# Mutating a nanobody against NrdH-redoxin

The target is NrdH-redoxin from Actinomycetota.

Target sequence: MSPLLRRKSPEPADRTVTLVAKPGCHLCDEAREVIVRVTAELGAAFEEKDITQDEELYRRYWEQIPVTLVDGRQHDFWRVDESRLRKALGA

Starting nanobody, numbered sequentially along the chain: QVQLVESGGGLVQAGGSLRLSCAASGFDISTANVAWYRQAPGKEREWVAAINIKFDETKYADSVKGRFTISRDNAKNTVYLQMNSLKPEDTAVYYCYVVYDDEYWGQGTQVTVSA

Folding the sequences together gives this model.
């Protein structure tokens, strides 16, 4: 991916929030609720990855589930602070 | 700019104690998530303990539970790891890891536990 304007932060619509989660995880459900609401409001993309389907994700993140990534970089774990997420997305 | 400076490492005999400090600058730690990781020679970096400061929640790896305590002093913008009943297998470089608006790593501090 080419940098857009080099010195300007990406718009929320250009950002992707990834939830790294697993089935049957109540904290993951709580995190998902916050992320879905914020990304829908700001127009950012949302995707979810199941840690049990990816050995590298499991090895890297299993003790921190749920993990929230913004554009592939770790942003939060266990809980999602809505204010910090909005800030990370440029709002 | 965000900076993390670990301190408090050193050489200690088995059964001893050390307190590690992670002093942060460039942001207010009071709403951050902070973790300690460690890496022994030839091994992958492993998670040790973490605190979600806003929610005042802590969690520990099974190997250190009951021996290590993570805490913070928001006024000093600092997180601590109190390590008690140290064992030779605790020997590693310990890293402060902070998640605020991005992820940040400290430079590491060496802990060596002699038998």
């Amino acid at each position: 991916m080419s940098p857009l304007l080099r010195r300007k932060s990406p718009e929320p619509a250009d950002r992707t929030v990834t939830l790294v989660a697993k089935p049957g995880c109540h904290l993951c459900d709580e995190a998902r609720e916050v992320i879905v609401r914020v990304t829908a409001e700001l127009g950012a993309a949302f995707e979810e990855k199941d840690i049990t389907q990816d050995e590298e994700l499991y090895r890297r993140y299993w003790e921190q589930i749920p993990v929230t990534l913004v554009d592939g970089r770790q942003h939060d774990f266990w809980r999602v602070d809505e204010s910090r997420l909005r800030k990370a997305l440029g709002a | 700019q965000v900076q993390l400076v670990e301190s408090g490492g050193g050489l200690v005999q088995a059964g001893g104690s050390l307190r590690l400090s992670c002093a942060a600058s460039g942001f207010d730690i009071s709403t951050a998530n902070v973790a300690w990781y460690r890496q022994a020679p030839g091994k992958e970096r492993e998670w040790v303990a973490a605190i979600n400061i806003k929610f005042d929640e802590t969690k520990y790896a099974d190997s250190v539970k009951g021996r290590f305590t993570i805490s913070r002093d928001n006024a000093k913008n600092t997180v601590y790891l109190q390590m008690n009943s140290l064992k030779p297998e605790d020997t590693a470089v310990y890293y402060c890891y902070v998640v605020y608006d991005d992820e940040y790593w400290g430079q590491g501090t060496q802990v060596t536990v002699s038998a």

All structures and binding effects here are computer predictions, not measurements.

## 1. D101->G

Binder D101, in CDR3, only grazes target H75 and A88. Does D101->G damage predicted binding relative to the baseline, which for now is the starting design?

It doesn't; predicted binding is stable. The variant's placement on the target is uncertain, however, so this only hints that the side chain is dispensable. The baseline stays.

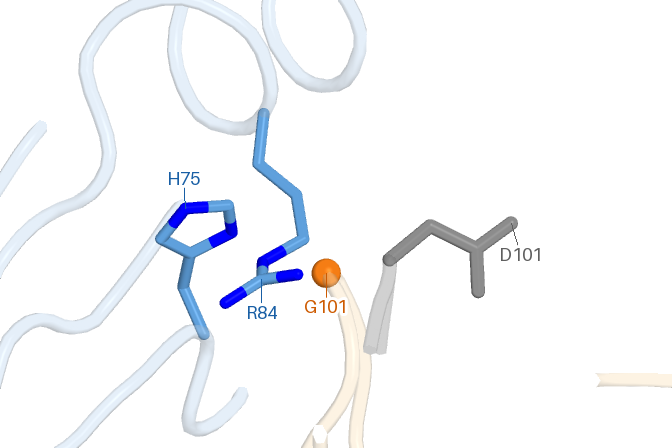
D101->G near target H75 and R84, with the old side chain gray, the new one orange and target residues blue. Throughout, dashed lines are the polar contacts of just the one model drawn; a bond that most other predictions lack is treated as absent in the text.

## 2. E103->T

Binder E103, in CDR3, brushes target R73 and Q74. Is the E103->T variant predicted to bind worse than the baseline?

No, it is predicted to bind better, and becomes the baseline. T103 rests against target Q74, although binder V99 loses its backbone hydrogen bond to target R84. A short, neutral side chain may fit here more easily than a long, acidic one.

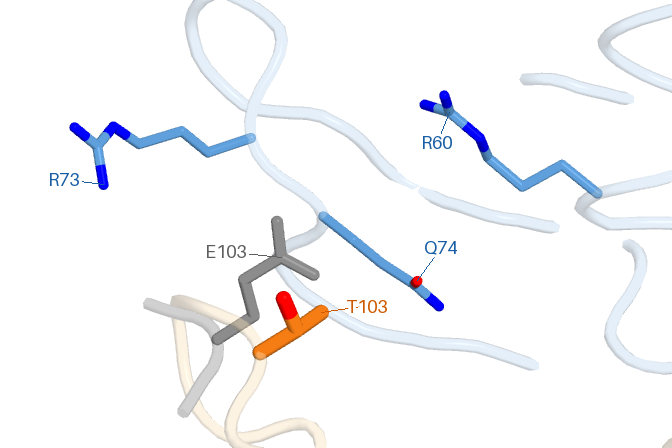
E103->T with target R60, R73 and Q74.

## 3. Y97->E

Binder Y97, at the base of CDR3, hydrogen-bonds to target Q74. Is predicted binding lower or higher after Y97->E?

Much higher, and the mutation is carried forward alongside T103. E97 forms a salt bridge with target R60 and a hydrogen bond to target Q64, while binder F55 gains contact with target D81. Glutamate seems better suited than a bulky ring to engaging these polar helical residues.

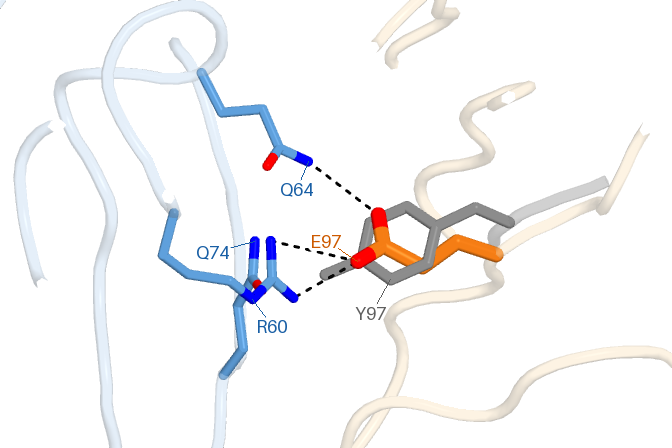
Y97->E with target R60, Q64 and Q74.

## 4. E97->R

Binder E97 pairs with target R60 and Q64. What is the predicted binding outcome of E97->R?

A large reduction, so E97 stays. The model finds no reliable binding arrangement. Arginine probably places a long, positive side chain too near the positive target R60.

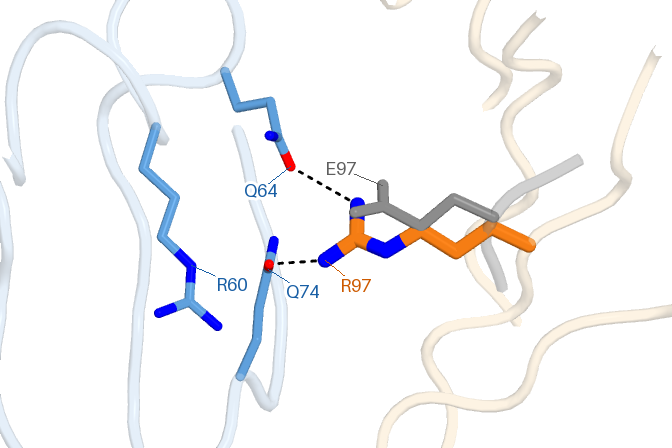
E97->R with target R60, Q64 and Q74.

## 5. N33->T

Binder N33, in CDR1, hydrogen-bonds to target D76 and lies against target F77. How does predicted affinity change with N33->T?

It falls sharply, and the baseline stands. The complex is too uncertain to assign contacts. Threonine can hydrogen-bond, but it branches at the beta carbon, next to the backbone, which may crowd this stretch of target strand.

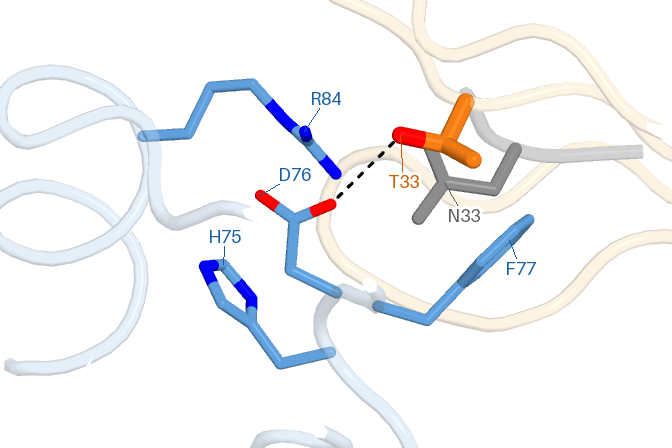
N33->T with target H75, D76, F77 and R84.

## 6. Y100->Q

Binder Y100, in CDR3, hydrogen-bonds through its backbone to target R84. Which prediction fits Y100->Q: stronger binder, weaker binder or no change?

A much weaker predicted binder, so Y100 is retained. Q100 hardly reaches target R84. Binder T31 also loses its backbone bond to that arginine, and binder F55 loses contact with target V80. Binder D101 gains a hydrogen bond to target H75 and a salt bridge with target R84, but these do not compensate. The ring may help position the loop, even though the original bond comes from the backbone.

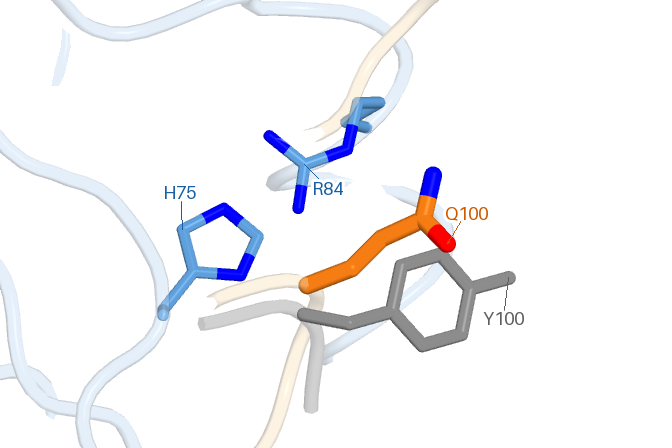
Y100->Q with target H75 and R84.

## 7. F55->L

Binder F55, in CDR2, lies across the target loop residues R79, V80 and D81. Does F55->L harm predicted binding?

It does; predicted binding suffers badly, and the baseline is unchanged. No dependable pose emerges. Leucine is still hydrophobic, which suggests that the loop needs the breadth or flatness of the ring.

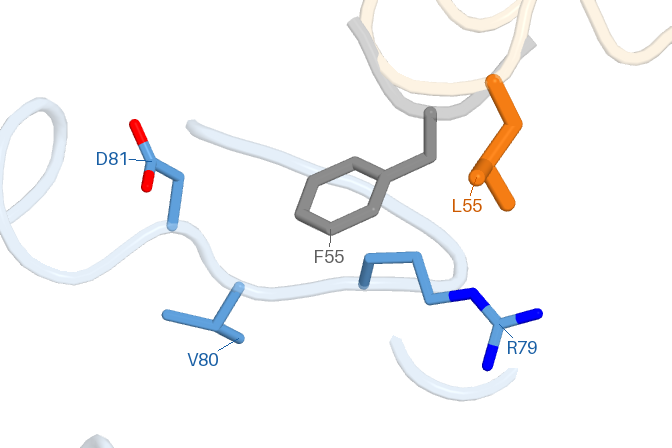
F55->L with target R79, V80 and D81.

## 8. F55->E

The same binder ring covers target R79, V80 and D81. Is the F55->E variant predicted to bind worse than the baseline?

Yes, far worse, so F55 remains. The model cannot settle on how the variant docks. Glutamate could in principle pair with target R79, but it gives up the ring's packing surface and may be repelled by target D81.

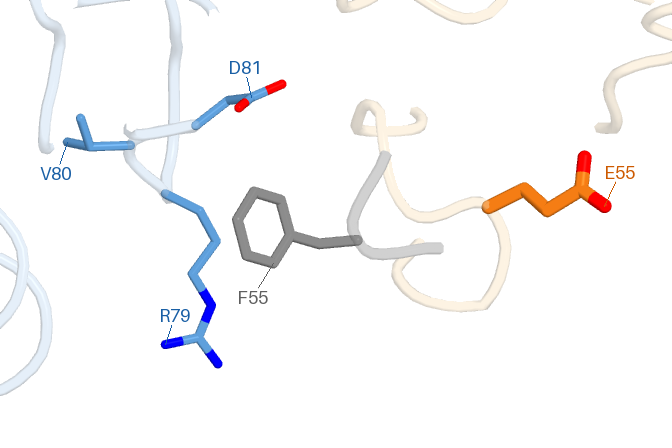
F55->E, with the variant overlaid on the baseline's pose, beside target R79, V80 and D81.

## 9. T31->V

Binder T31, in CDR1, makes a backbone hydrogen bond to target R84. Is predicted binding lower or higher after T31->V?

Neither; it is essentially the same, and T31 stays. V31 keeps the backbone bond and adds side-chain contact with target R84. Valine has nearly the same shape as threonine, so the hydroxyl appears unimportant.

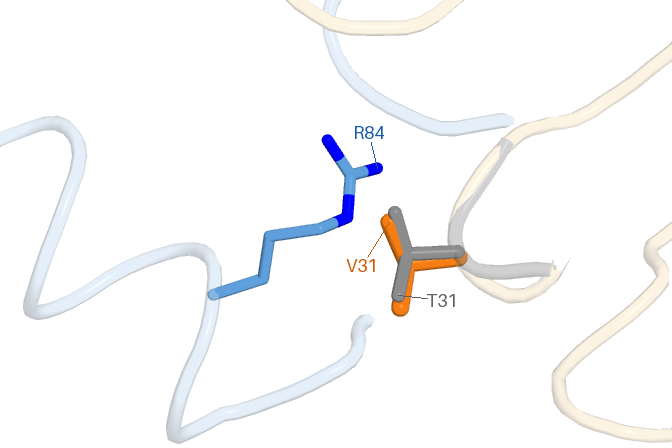
T31->V with target R84.

## 10. E57->Y

Binder E57, in CDR2, sits against target W78 and R79 and forms a salt bridge with the latter. What does E57->Y do to predicted binding?

It reduces it, and the mutation is dropped. Y57 contacts target L27 and W78 but no longer engages target R79, and binder E97 loses its hydrogen bond to target Q64. The new packing apparently cannot repay the lost polar interactions.

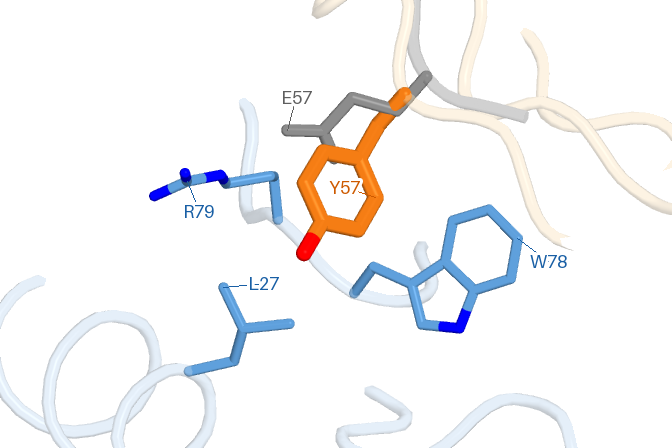
E57->Y with target L27, W78 and R79.

## 11. T58->P

Binder T58, in CDR2, has only a glancing contact with target W78. Describe the change in predicted affinity resulting from T58->P.

Predicted affinity falls steeply, and T58 is kept. The variant has no trustworthy pose. So slight a contact does not explain the loss. More likely, proline, which is rigid and lacks a backbone NH, distorts the strand carrying binder E57 and K59, both of which meet target W78.

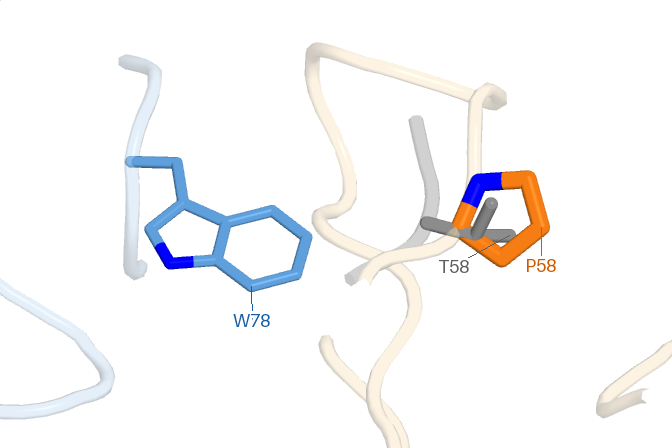
T58->P, with the variant overlaid on the baseline's pose, beside target W78.

## 12. N33->I

Binder N33 bonds to target D76 and touches target F77. Sort N33->I into one of three predicted bins: stronger binder, weaker binder or no change.

Weaker by a wide margin, so the baseline holds. The predicted docking is unreliable. Isoleucine shares threonine's beta branch and cannot offer target D76 a side-chain hydrogen bond, so both shape and chemistry may count against it.

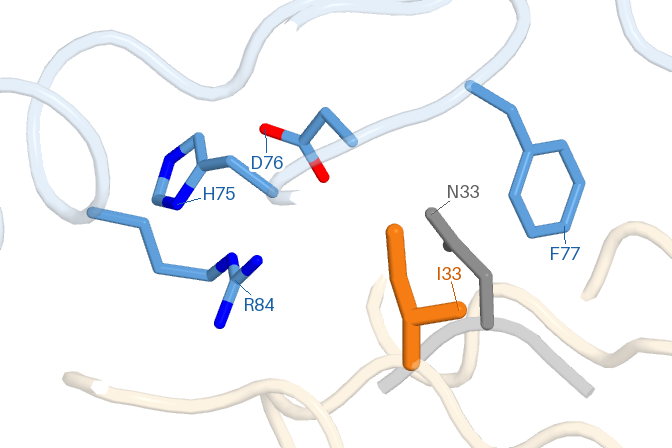
N33->I with target H75, D76, F77 and R84.

## 13. T103->S

In the current baseline, binder T103 hydrogen-bonds to target Q74. Assess whether T103->S damages predicted binding.

It doesn't; predicted binding is stable, and T103 stays. S103 only skims target Q74. The earlier gain at this position may therefore owe more to removing glutamate than to any particular contact made by threonine.

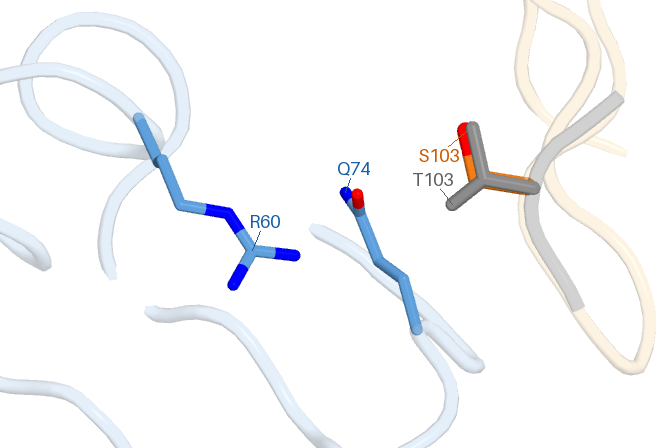
T103->S with target R60 and Q74.

## 14. D101->R

Binder D101 now lies at the fringe of target R73 and Q74. Is the D101->R variant expected to bind worse than the baseline?

Yes, far worse, and it is set aside. No convincing complex is found. Since glycine seems tolerated here, losing aspartate is an unlikely cause. Arginine's bulk, or its positive charge near target R73 and R84, is more plausible.

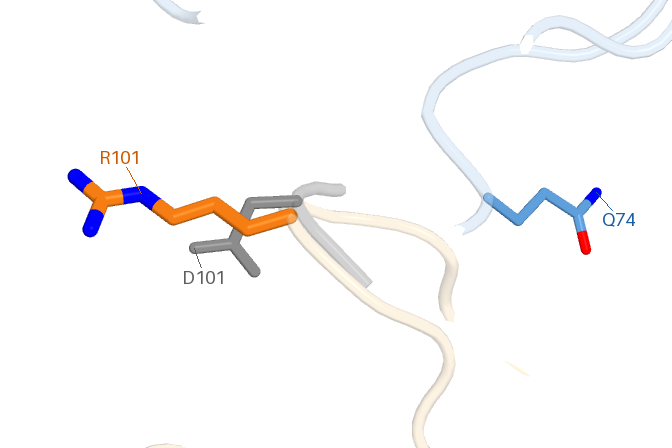
D101->R, with the variant overlaid on the baseline's pose, beside target Q74.

## 15. V99->F

Binder V99, in CDR3, nestles against target Q74, H75 and F77. Does predicted binding end up lower or higher after V99->F?

Much lower, so V99 remains. F99 still contacts target Q74 and F77 and adds a backbone hydrogen bond to target R84, but leaves target H75. Binder W47 and N52 gain contacts with target Q64 and F77, respectively, while binder E97 loses its bond to target Q64. The larger ring probably forces the interface into a poorer fit.

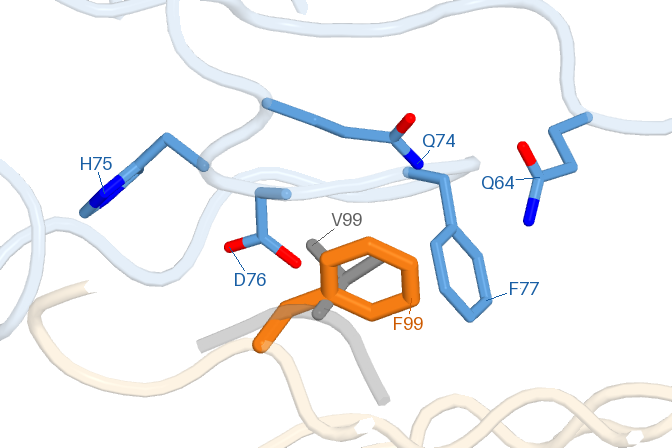
V99->F with target Q64, Q74, H75, D76 and F77.

## 16. E97->Q

Binder E97 has a salt bridge with target R60 and a hydrogen bond to target Q64. What is the predicted binding outcome of E97->Q?

No meaningful shift, and E97 is kept. Q97 preserves the bond to target Q64 without the salt bridge. This suggests that the gain over tyrosine comes mainly from size and hydrogen bonding. Negative charge looks optional, although positively charged arginine fares badly.

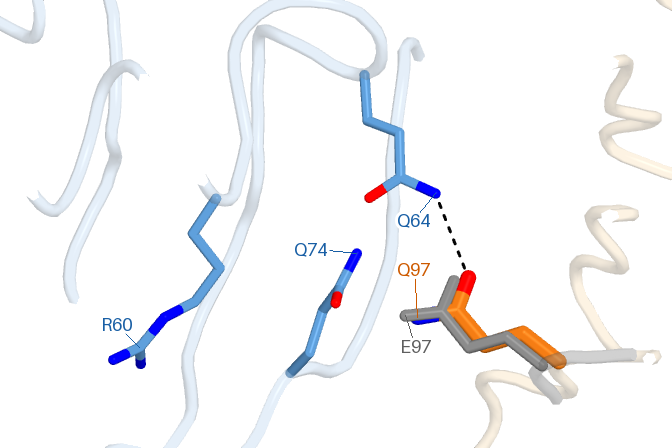
E97->Q with target R60, Q64 and Q74.

## 17. N33->S

Binder N33 contacts target F77 and hydrogen-bonds to target D76. How does predicted affinity respond to N33->S?

It rises, and S33 joins E97 and T103 in the baseline. Serine keeps both interactions, and binder V99 gains contact with target D76. A small hydrogen-bond donor may let the surfaces sit closer. Threonine differs by just a methyl group, so its poor showing points to very limited room.

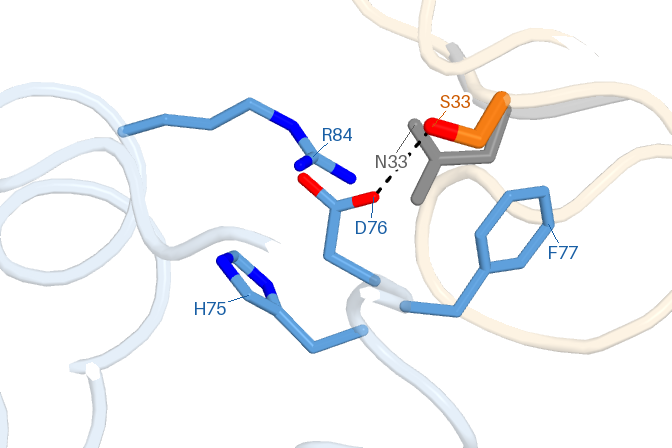
N33->S with target H75, D76, F77 and R84.

## 18. F55->G

Binder F55 still spans target R79, V80 and D81. Is the F55->G variant predicted to be stronger, weaker or unchanged?

Far weaker, so the ring stays. G55 makes no lasting contact with the target. Binder I53 gains contact with target R84, but binder N52 loses its hydrogen bonds to target D76 and the F77 backbone, and binder D102 loses its backbone pairing with target Q74. These distant losses suggest that the ring anchors the whole nanobody's orientation.

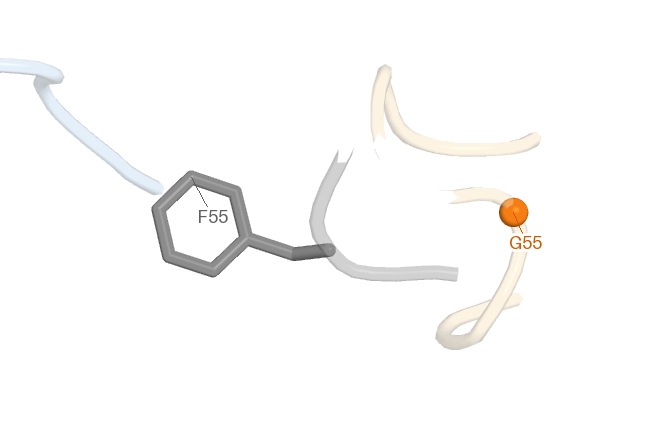
F55->G, with the baseline binder overlaid on the variant's pose and no target residue near enough to draw.

## 19. D101->N

Binder D101 makes only marginal contact with target R73 and Q74. Does D101->N damage predicted binding?

It doesn't; predicted binding holds, and the baseline is unchanged. N101 hydrogen-bonds to target H75 and R84, including a backbone pairing with H75. Binder K54 gains a salt bridge with target D81. Meanwhile, binder V99 loses contact with target H75, and binder Y100 trades its backbone bond to target R84 for packing. The gains and losses appear to cancel.

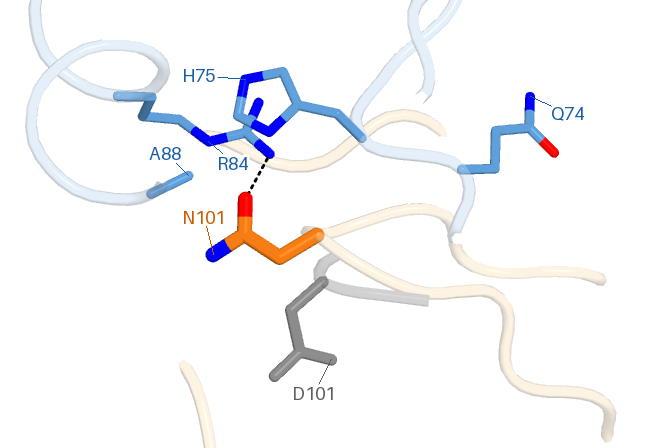
D101->N with target Q74, H75, R84 and A88.

The best design overall is variant 17, which carries N33->S, Y97->E and E103->T. It is predicted to bind far better than the start, with a confidently modelled interface.

Final sequence: QVQLVESGGGLVQAGGSLRLSCAASGFDISTASVAWYRQAPGKEREWVAAINIKFDETKYADSVKGRFTISRDNAKNTVYLQMNSLKPEDTAVYYCEVVYDDTYWGQGTQVTVSA

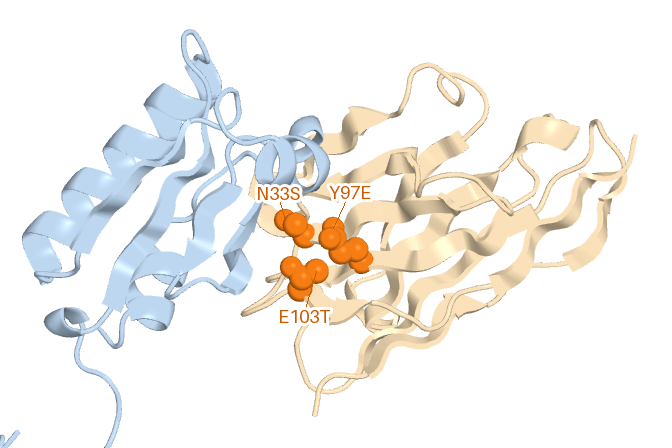
The final complex, with the target pale blue, the binder pale orange and side chains that differ from the start shown as orange spheres.

## What this target wants from a binder

Along the target strand from R73 to F77, the predictions favor compact side chains. Serine at binder position 33 bonds to target D76, valine at 99 fits against the strand, and threonine or serine suits 103, beside target Q74. Binder N52 and the backbone of D102 add hydrogen bonds, though neither position is tested by mutation.

At the target loop from W78 to D81, they favor phenylalanine at binder position 55 and a glutamate at 57 that pairs with target R79. On the helices, they favor glutamate or glutamine at binder position 97, bonding to target Q64. Target R84 is held by the backbones of binder residues 31 and 100, where 31 accepts threonine or valine and 100 prefers tyrosine to glutamine.

In the binder, the predictions argue against beta-branched residues at 33, removing the ring at 55, tyrosine at 57 or 97, proline at 58, phenylalanine at 99, and arginine at 97 or 101 on this arginine-rich target face.